# Designing a nanobody against primosomal protein N

Our target is primosomal protein N from Bacteroidota.

Target sequence: MKKFVDVIVPLPIANQYTYSLPQEMEEMVQIGCRVVVPFGKKKFYTAIVTNVHYAAPEGYETKDIAEVLDSSPVLLPKQYEFWQWLAEYYLCTLGDVYKAAIPSGMKLESETLVV

Starting nanobody, numbered sequentially like the target: QVQLVESGGRLVQTGGSLRLSCAASGDTSGTYRMGWFRQAPGKEREFVAAIYRITRRTYYADSVAGRFTISRDNAKNTVALQMNSLKPEDTAIYYCAAKDLGSYSGQMGYWGQGTQVTVSS

The two are predicted to dock like this:
């Protein structure tokens, strides 16, 4: 059964994104772990896993997560609940909260700079 | 576009060692996973080893675990496969492969042309 993860990215975007897990990583990923995800064709971001499930997204192919960065969660369930409250209180997105709450050194990012 | 060029394949005796190399060129900034596959005559291509760019985490097929070691030099965009304790069953064409940020699940986006490894008994 193919596993999927939902993640938040450190961008001002309200939606969470769904990625598939490569077979070799299926048992490594936990809710609250940082993962590197492709975003578009040439960028990646460090995202945080908020859900693990088996429901393929409707109407499109997923990309795999690129890498798993943590062996144990960096975001605990109570912290995630607090982040959801902060997003509502400040009228911003979970991505905004994540970007502000986690130091930039823990958020690996790249842009493919072929211009 | 990424170009992959393998080298180092040759004839070796059982119990011997061999080091394969794969040089990547072109737009390699998005390649996050590189690896080796092999195909023996009359068999399907099979996974051998992979290495991830950021974490440098490695994965191996059960048939080669403990004998083969994959390594990556990110500065040179090269991946090597150190093969020890070689067996006749390791005889195959070895292919370098890379997966980039544009690849969908199940795809290995770029392939080299292969290098022949022959292990004599």
């Amino acid at each position: 059964m193919k596993k999927f993860v939902d993640v938040i990215v450190p961008l001002p975007i309200a939606n969470q994104y769904t990625y598939s897990l490569p077979q070799e990583m299926e048992e490594m990923v936990q809710i609250g772990c940082r993962v590197v995800v492709p975003f578009g064709k040439k960028k990646f971001y460090t995202a945080i896993v908020t859900n693990v499930h088996y429901a393929a997204p409707e109407g499109y192919e997923t990309k795999d997560i690129a890498e798993v960065l943590d062996s144990s969660p960096v975001l605990l369930p109570k912290q995630y609940e607090f982040w959801q409250w902060l997003a509502e209180y400040y009228l911003c997105t979970l991505g905004d909260v994540y970007k502000a709450a986690i130091p930039s050194g823990m958020k690996l990012e790249s842009e493919t700079l072929v211009v | 576009q990424v170009q992959l060029v393998e080298s180092g394949g040759r004839l070796v005796q059982t119990g011997g060692s061999l080091r394969l190399s794969c040089a990547a060129s072109g737009d390699t900034s998005g390649t996050y996973r590189m690896g080796w596959f092999r195909q023996a005559p009359g068999k399907e291509r099979e996974f051998v080893a992979a290495i991830y760019r950021i974490t440098r985490r490695t994965y191996y097929a059960d048939s080669v675990a403990g004998r083969f070691t994959i390594s990556r030099d990110n500065a040179k965009n090269t991946v090597a496969l150190q093969m020890n304790s070689l067996k006749p069953e390791d005889t195959a064409i070895y292919y370098c492969a890379a997966k980039d940020l544009g690849s969908y699940s199940g795809q290995m986006g770029y392939w080299g042309q292969g290098t022949q490894v022959t292990v004599s008994s």

Every structure and binding effect here is a computational prediction, and none is an experimental measurement.

## 1. Y59R

Our first mutation, Y59R in the binder's CDR2, is predicted to be unfavorable for binding. The tyrosine rests against the target's E24 and M28, while arginine reaches only E24. A positive charge beside a glutamate looks attractive, but no salt bridge appears. The starting design remains the incumbent, our best so far.

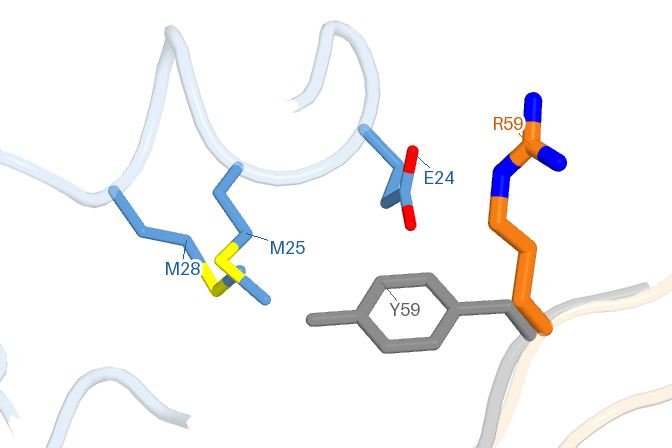
Y59R beside target E24, M25 and M28, with the old side chain gray, the new one orange and target residues blue. Throughout, dashed lines are the polar contacts of just the one model drawn; the discussion ignores those that don't recur across predictions.

## 2. Y59H

If the binder undergoes Y59H, its complex with the target is expected to form about as readily. Histidine also keeps target E24 and loses M28, so losing M28 cannot alone explain arginine's result. Perhaps a flat ring is what suits this spot. A tie leaves the incumbent in place.

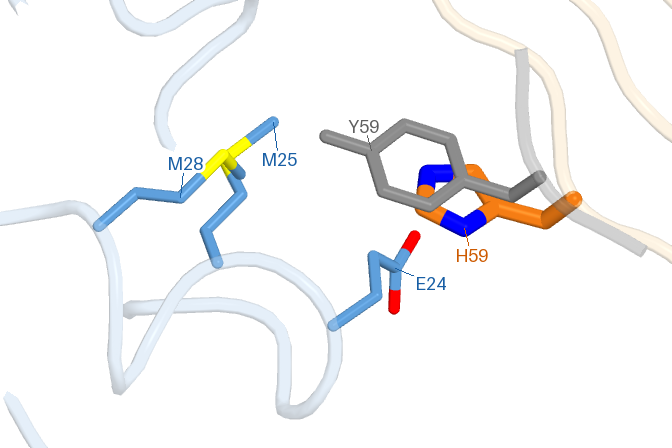
Y59H with target E24, M25 and M28.

## 3. Y52K

The Y52K variant, also in CDR2, is one to drop: it is predicted to bind worse. The tyrosine hydrogen-bonds to the target's E24 and lies against M25, A66 and E67. Lysine might complement those acids, but it gives no reliable model of the complex, so we cannot say where it goes.

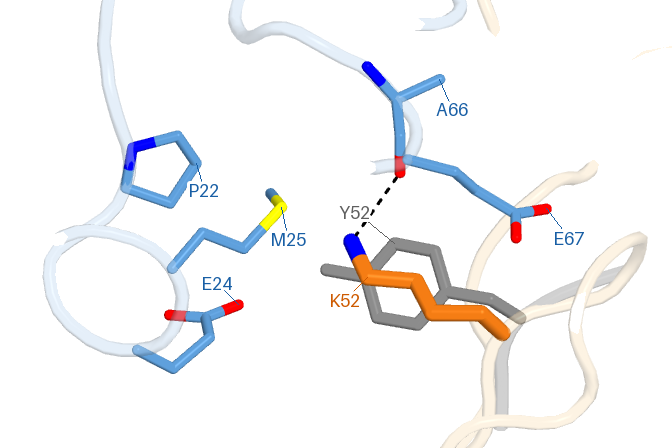
Y52K near target E24, M25, A66 and E67.

## 4. Y59S

Y59S is computed to be unfavorable for binding. Serine makes no lasting contact where tyrosine meets target E24 and M28. Elsewhere, binder Y52 loses target A66, and binder L101 loses its backbone hydrogen bond to target K63. Serine is probably too small to support this part of the interface.

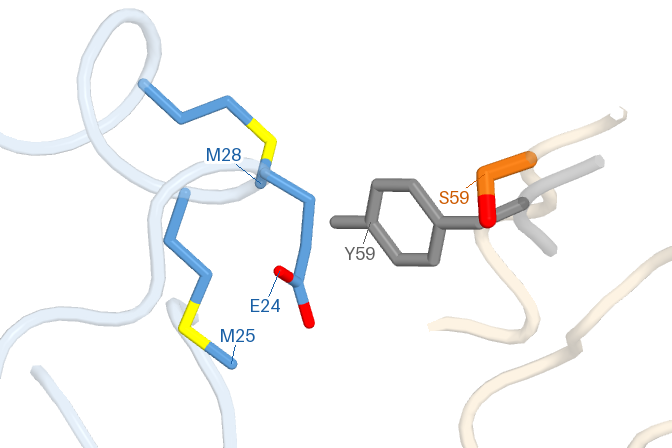
Y59S alongside target E24, M25 and M28.

## 5. Y52R

With Y52R, the complex is predicted to form less readily. As with lysine, no trustworthy placement emerges. A long, flexible cation seems a poor substitute for a ring that lies against target M25 and A66 while hydrogen-bonding to E24.

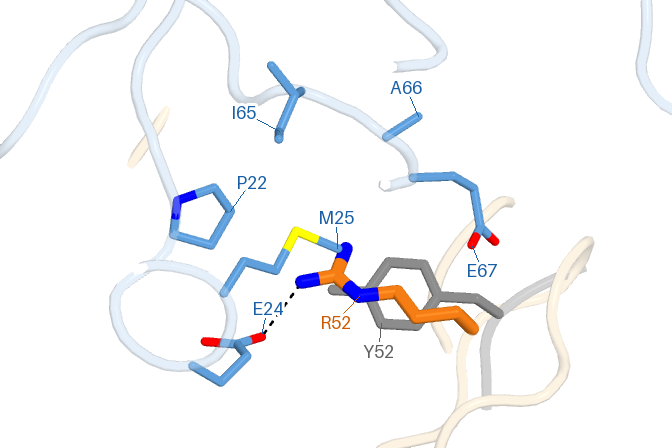
Y52R among target E24, M25, A66 and E67.

## 6. T55S

The T55S variant in CDR2 is expected to bind worse, so we drop it. Threonine hydrogen-bonds to the target's E67 through both backbone and side chain, and nestles against it. Serine keeps the hydrogen bonds but loses the close fit, suggesting that threonine's methyl group matters.

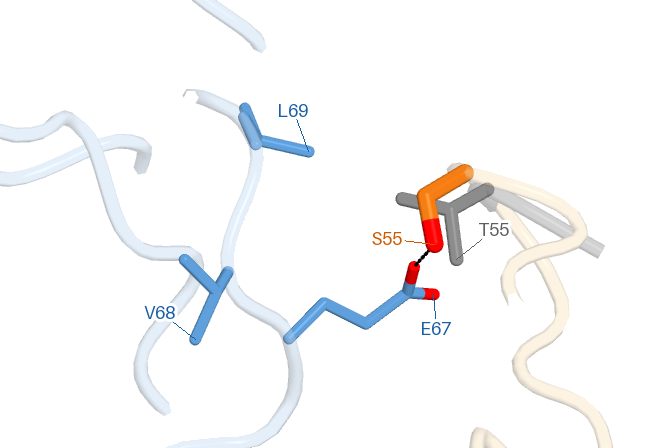
T55S beside target E67, V68 and L69.

## 7. T55N

T55N is predicted to be unfavorable for binding. Asparagine still touches target E67 but gives up the hydrogen bonds to it. It bonds instead to the backbone of target V68, while binder R57 loses that same interaction. Taken with serine, this suggests the site wants both threonine's hydroxyl and its branched shape.

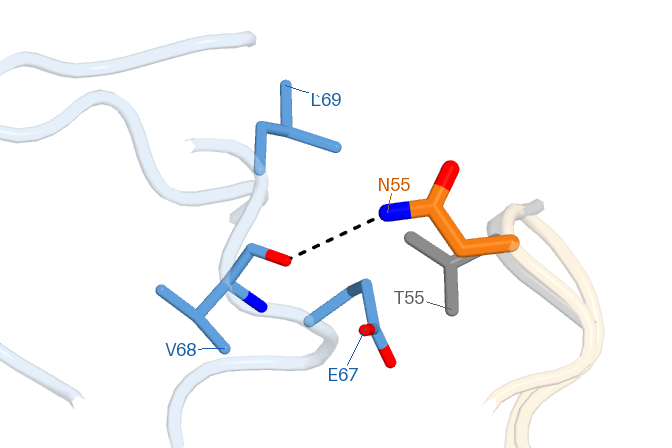
T55N with target E67, V68 and L69.

## 8. Y52F

If we make Y52F, the complex is expected to form far less readily. We keep the ring and remove only the hydroxyl, yet the binder can no longer be placed with any certainty. The likely cause is the lost hydrogen bond to target E24. Since lysine and arginine also fall short, I infer that this position needs ring and hydroxyl together.

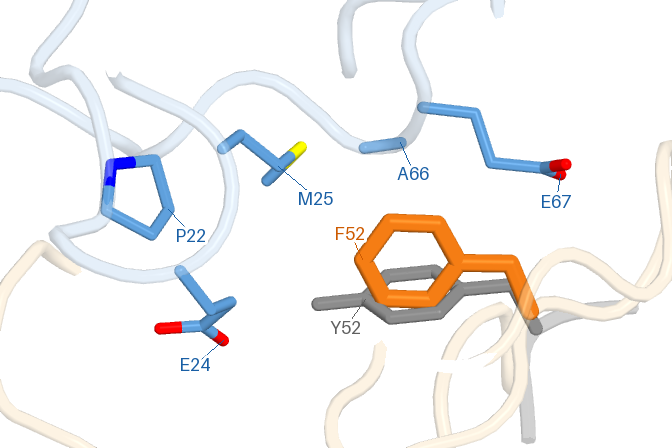
Y52F near target E24, M25, A66 and E67.

## 9. K99Y

The K99Y variant, in CDR3, is predicted to bind worse and is set aside. Lysine forms a salt bridge with the target's D64, which neutral tyrosine cannot reproduce. We get no dependable model of this complex, so lost charge is a plausible explanation, though added bulk could contribute.

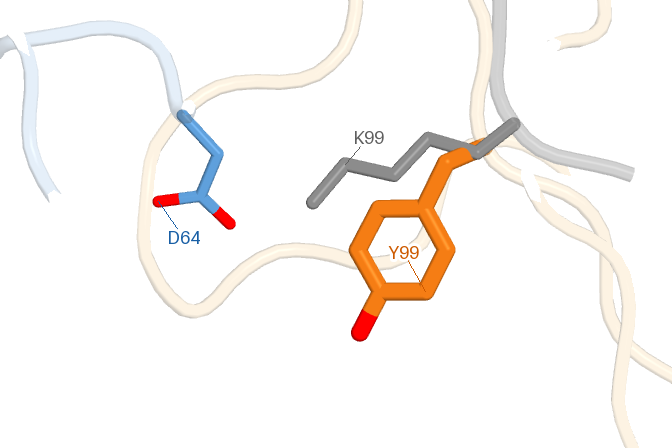
K99Y next to target D64.

## 10. G102E

G102E, also in CDR3, is computed to be favorable for binding. Glycine only grazes the target's K41 and K63. Glutamate settles against K42 and hydrogen-bonds to its backbone, although binder Y59 slips away from target M28. An acidic side chain plausibly suits this lysine-rich patch. This candidate becomes the incumbent, and we carry E102 forward.

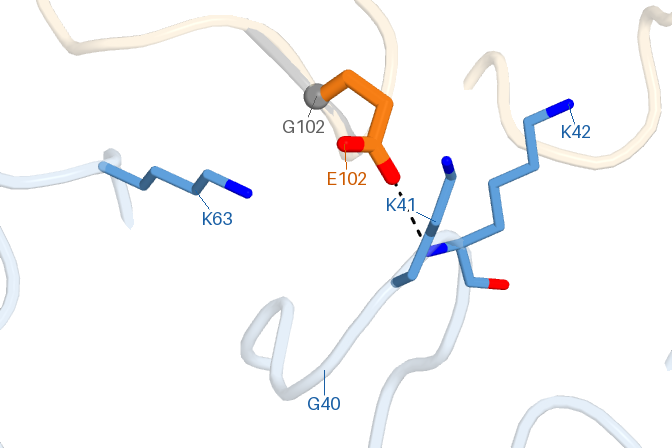
G102E among target G40, K41, K42 and K63.

## 11. S105A

With S105A in CDR3, the modelled complex forms less readily. Alanine preserves the backbone-to-backbone hydrogen bond with target T62, but loses serine's bonds to target K2 and D64. Binder E102 also loses its hydrogen bond to target K42. The small hydroxyl appears to help secure the loop, so serine stays.

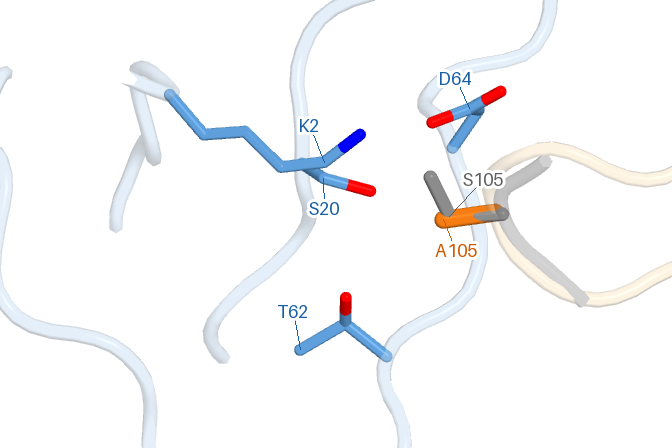
S105A with target K2, S20, T62 and D64.

## 12. L101I

The L101I variant in CDR3 brings no predicted gain or loss. Both isomers sit against the target's P38, K42, K43 and F44, with a backbone hydrogen bond to K63. Around them, binder Y32 takes over from I54 at target F44, binder S105 bonds to target S20, and binder E102 loses its hydrogen bond to K42. These shifts may cancel, and we keep leucine.

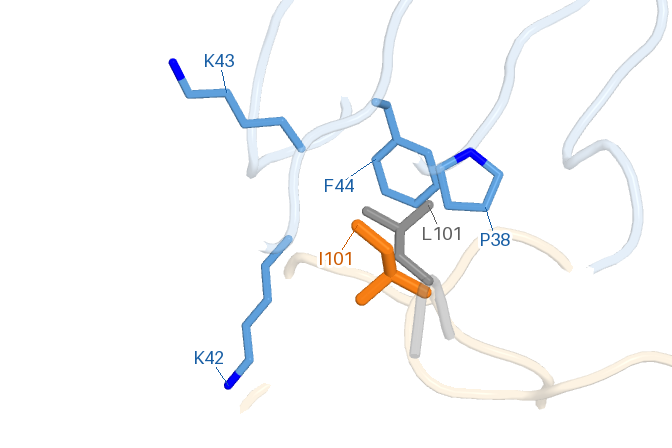
L101I against target P38, K42, K43 and F44.

## 13. S29H

S29H, in CDR1, is predicted to be neutral for binding. Serine has no consistent partner, and histidine merely brushes the target's L113. This position seems peripheral, and the incumbent stands.

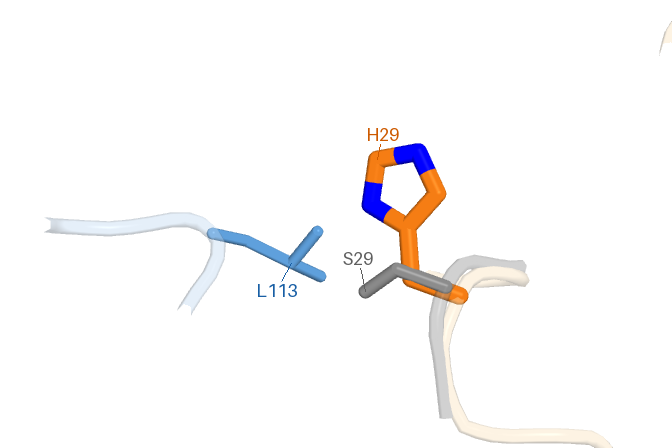
S29H near target L113.

## 14. L101S

If the binder undergoes L101S, the complex is expected to form about as readily. Serine loses target P38 and K43 but retains F44 and the backbone bond to K63. It also hydrogen-bonds to the backbone of target K42 as binder E102 lets go of that residue. Polar contact may be compensating for lost hydrophobic surface. Again, leucine stays.

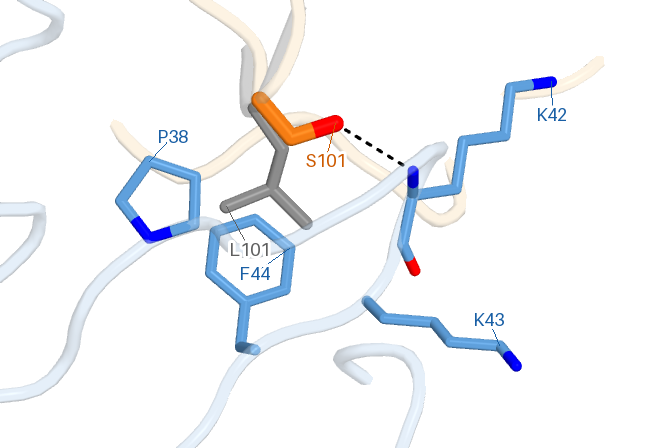
L101S beside target P38, K42, K43 and F44.

## 15. I54Y

The I54Y variant in CDR2 is predicted to bind worse, and we drop it. Tyrosine keeps target V36 and E67, including the backbone hydrogen bond, but exchanges F44 and L113 for L108. In CDR3, binder L101 loses target P38 and binder E102 loses target K42. Similar CDR3 losses are tolerated with L101S, so the contacts leave the cause uncertain; the ring may simply fit less well.

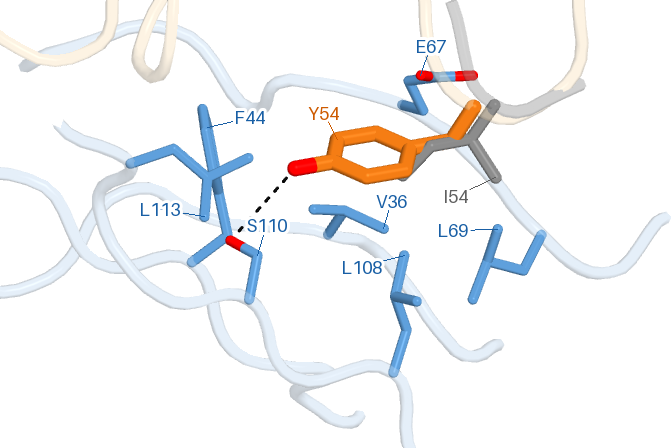
I54Y among target V36, F44, E67, L108 and L113.

## 16. Y32F

Y32F, in CDR1, is computed to be strongly favorable for binding. Tyrosine leans only on the target's A66, whereas phenylalanine also engages V36, F44 and E67. Removing the hydroxyl probably lets the ring settle into this largely hydrophobic patch without burying a polar group.

The neighbors adjust too. Binder I54 gives up target V36 and, along with T55, reaches target L69. Binder Y52 leaves target A66 and draws closer to E24, and binder D27 loses a salt bridge to target K42. Our new incumbent carries both F32 and E102.

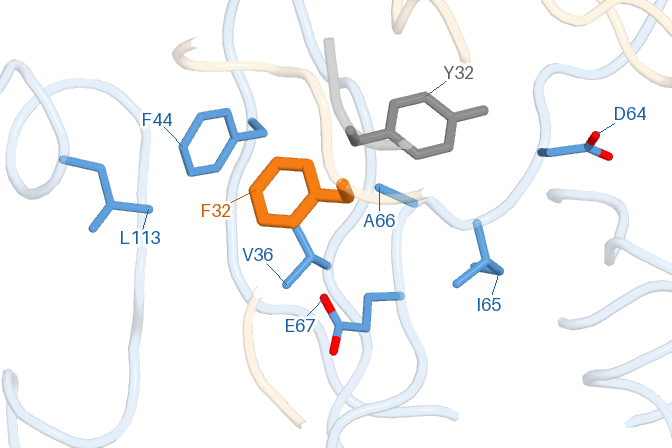
Y32F with target V36, F44, A66 and E67.

## 17. R33H

With R33H in CDR1, the complex is predicted to form less readily. Arginine's salt bridge to the target's E24 becomes a hydrogen bond from histidine. Histidine is shorter and mostly uncharged at neutral pH, which likely makes it a poorer partner for glutamate. We keep arginine.

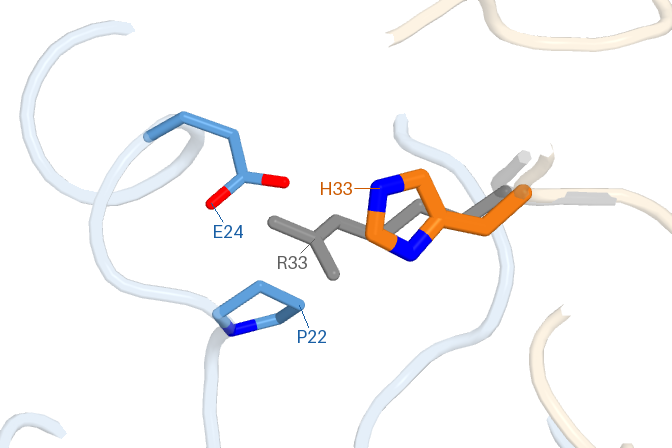
R33H beside target P22 and E24.

## 18. I54K

The I54K variant is expected to bind far worse, so it goes. In the incumbent, isoleucine lies against target E67, L69 and L108, with a backbone hydrogen bond to E67. Lysine yields no credible bound arrangement. A charge among those leucines is probably costly and, considering tyrosine too, a compact hydrophobic side chain seems the best fit.

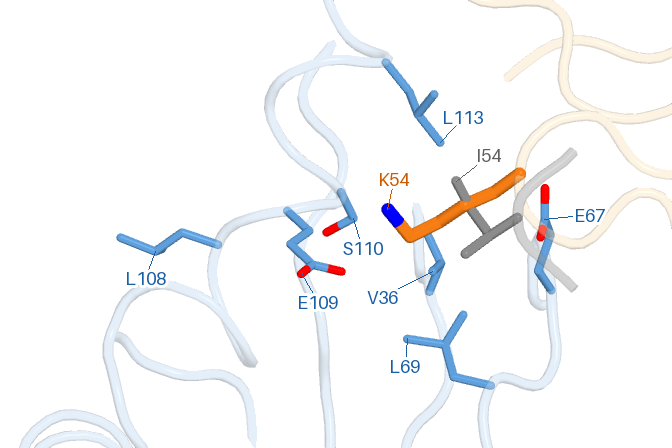
I54K near target V36, E67, L69 and L108.

## What this target wants

The best design combines G102E and Y32F. It is predicted to bind far better than the starting nanobody, with a confidently modelled interface.

Final sequence: QVQLVESGGRLVQTGGSLRLSCAASGDTSGTFRMGWFRQAPGKEREFVAAIYRITRRTYYADSVAGRFTISRDNAKNTVALQMNSLKPEDTAIYYCAAKDLESYSGQMGYWGQGTQVTVSS

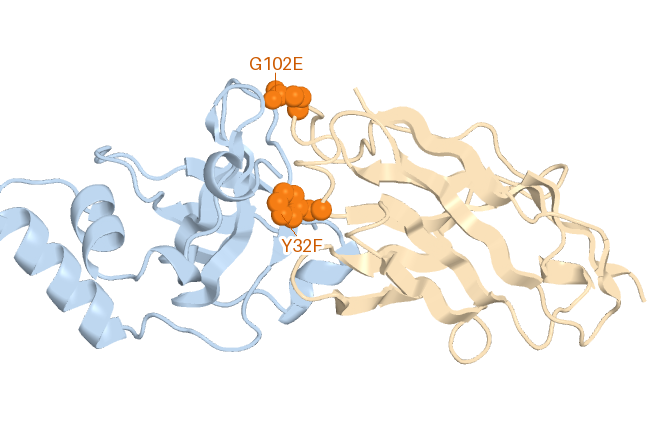
The whole final complex, with the target pale blue, the binder pale orange and the mutated side chains at 32 and 102 as orange spheres.

The predictions favor a hydrophobic center: binder F32 against target V36, F44 and A66, with I54 against target L69 and L108. Next to it, the backbone of binder residues 53 to 55 hydrogen-bonds to target E67, and T55 supplies both a hydroxyl and a snug fit.

Around that center, they favor specific polar partners. Target E24 takes a salt bridge from binder R33 and a hydrogen bond from Y52. Target D64 pairs with binder K99 and S105, and that serine also reaches target K2 and S20. Binder E102 meets target K42 and, in the final model, forms a salt bridge with K63.

There is some predicted latitude in the binder: histidine is tolerated at 29 and 59, and isoleucine or serine at 101. The predictions argue against removing the hydroxyl at 52 or 105, restoring it at 32, giving up the charge at 33 or 99, or putting tyrosine at 54, serine or asparagine at 55, or serine at 59. They also discourage adding a positive charge just because a target glutamate is near, as the candidates at 52, 54 and 59 illustrate.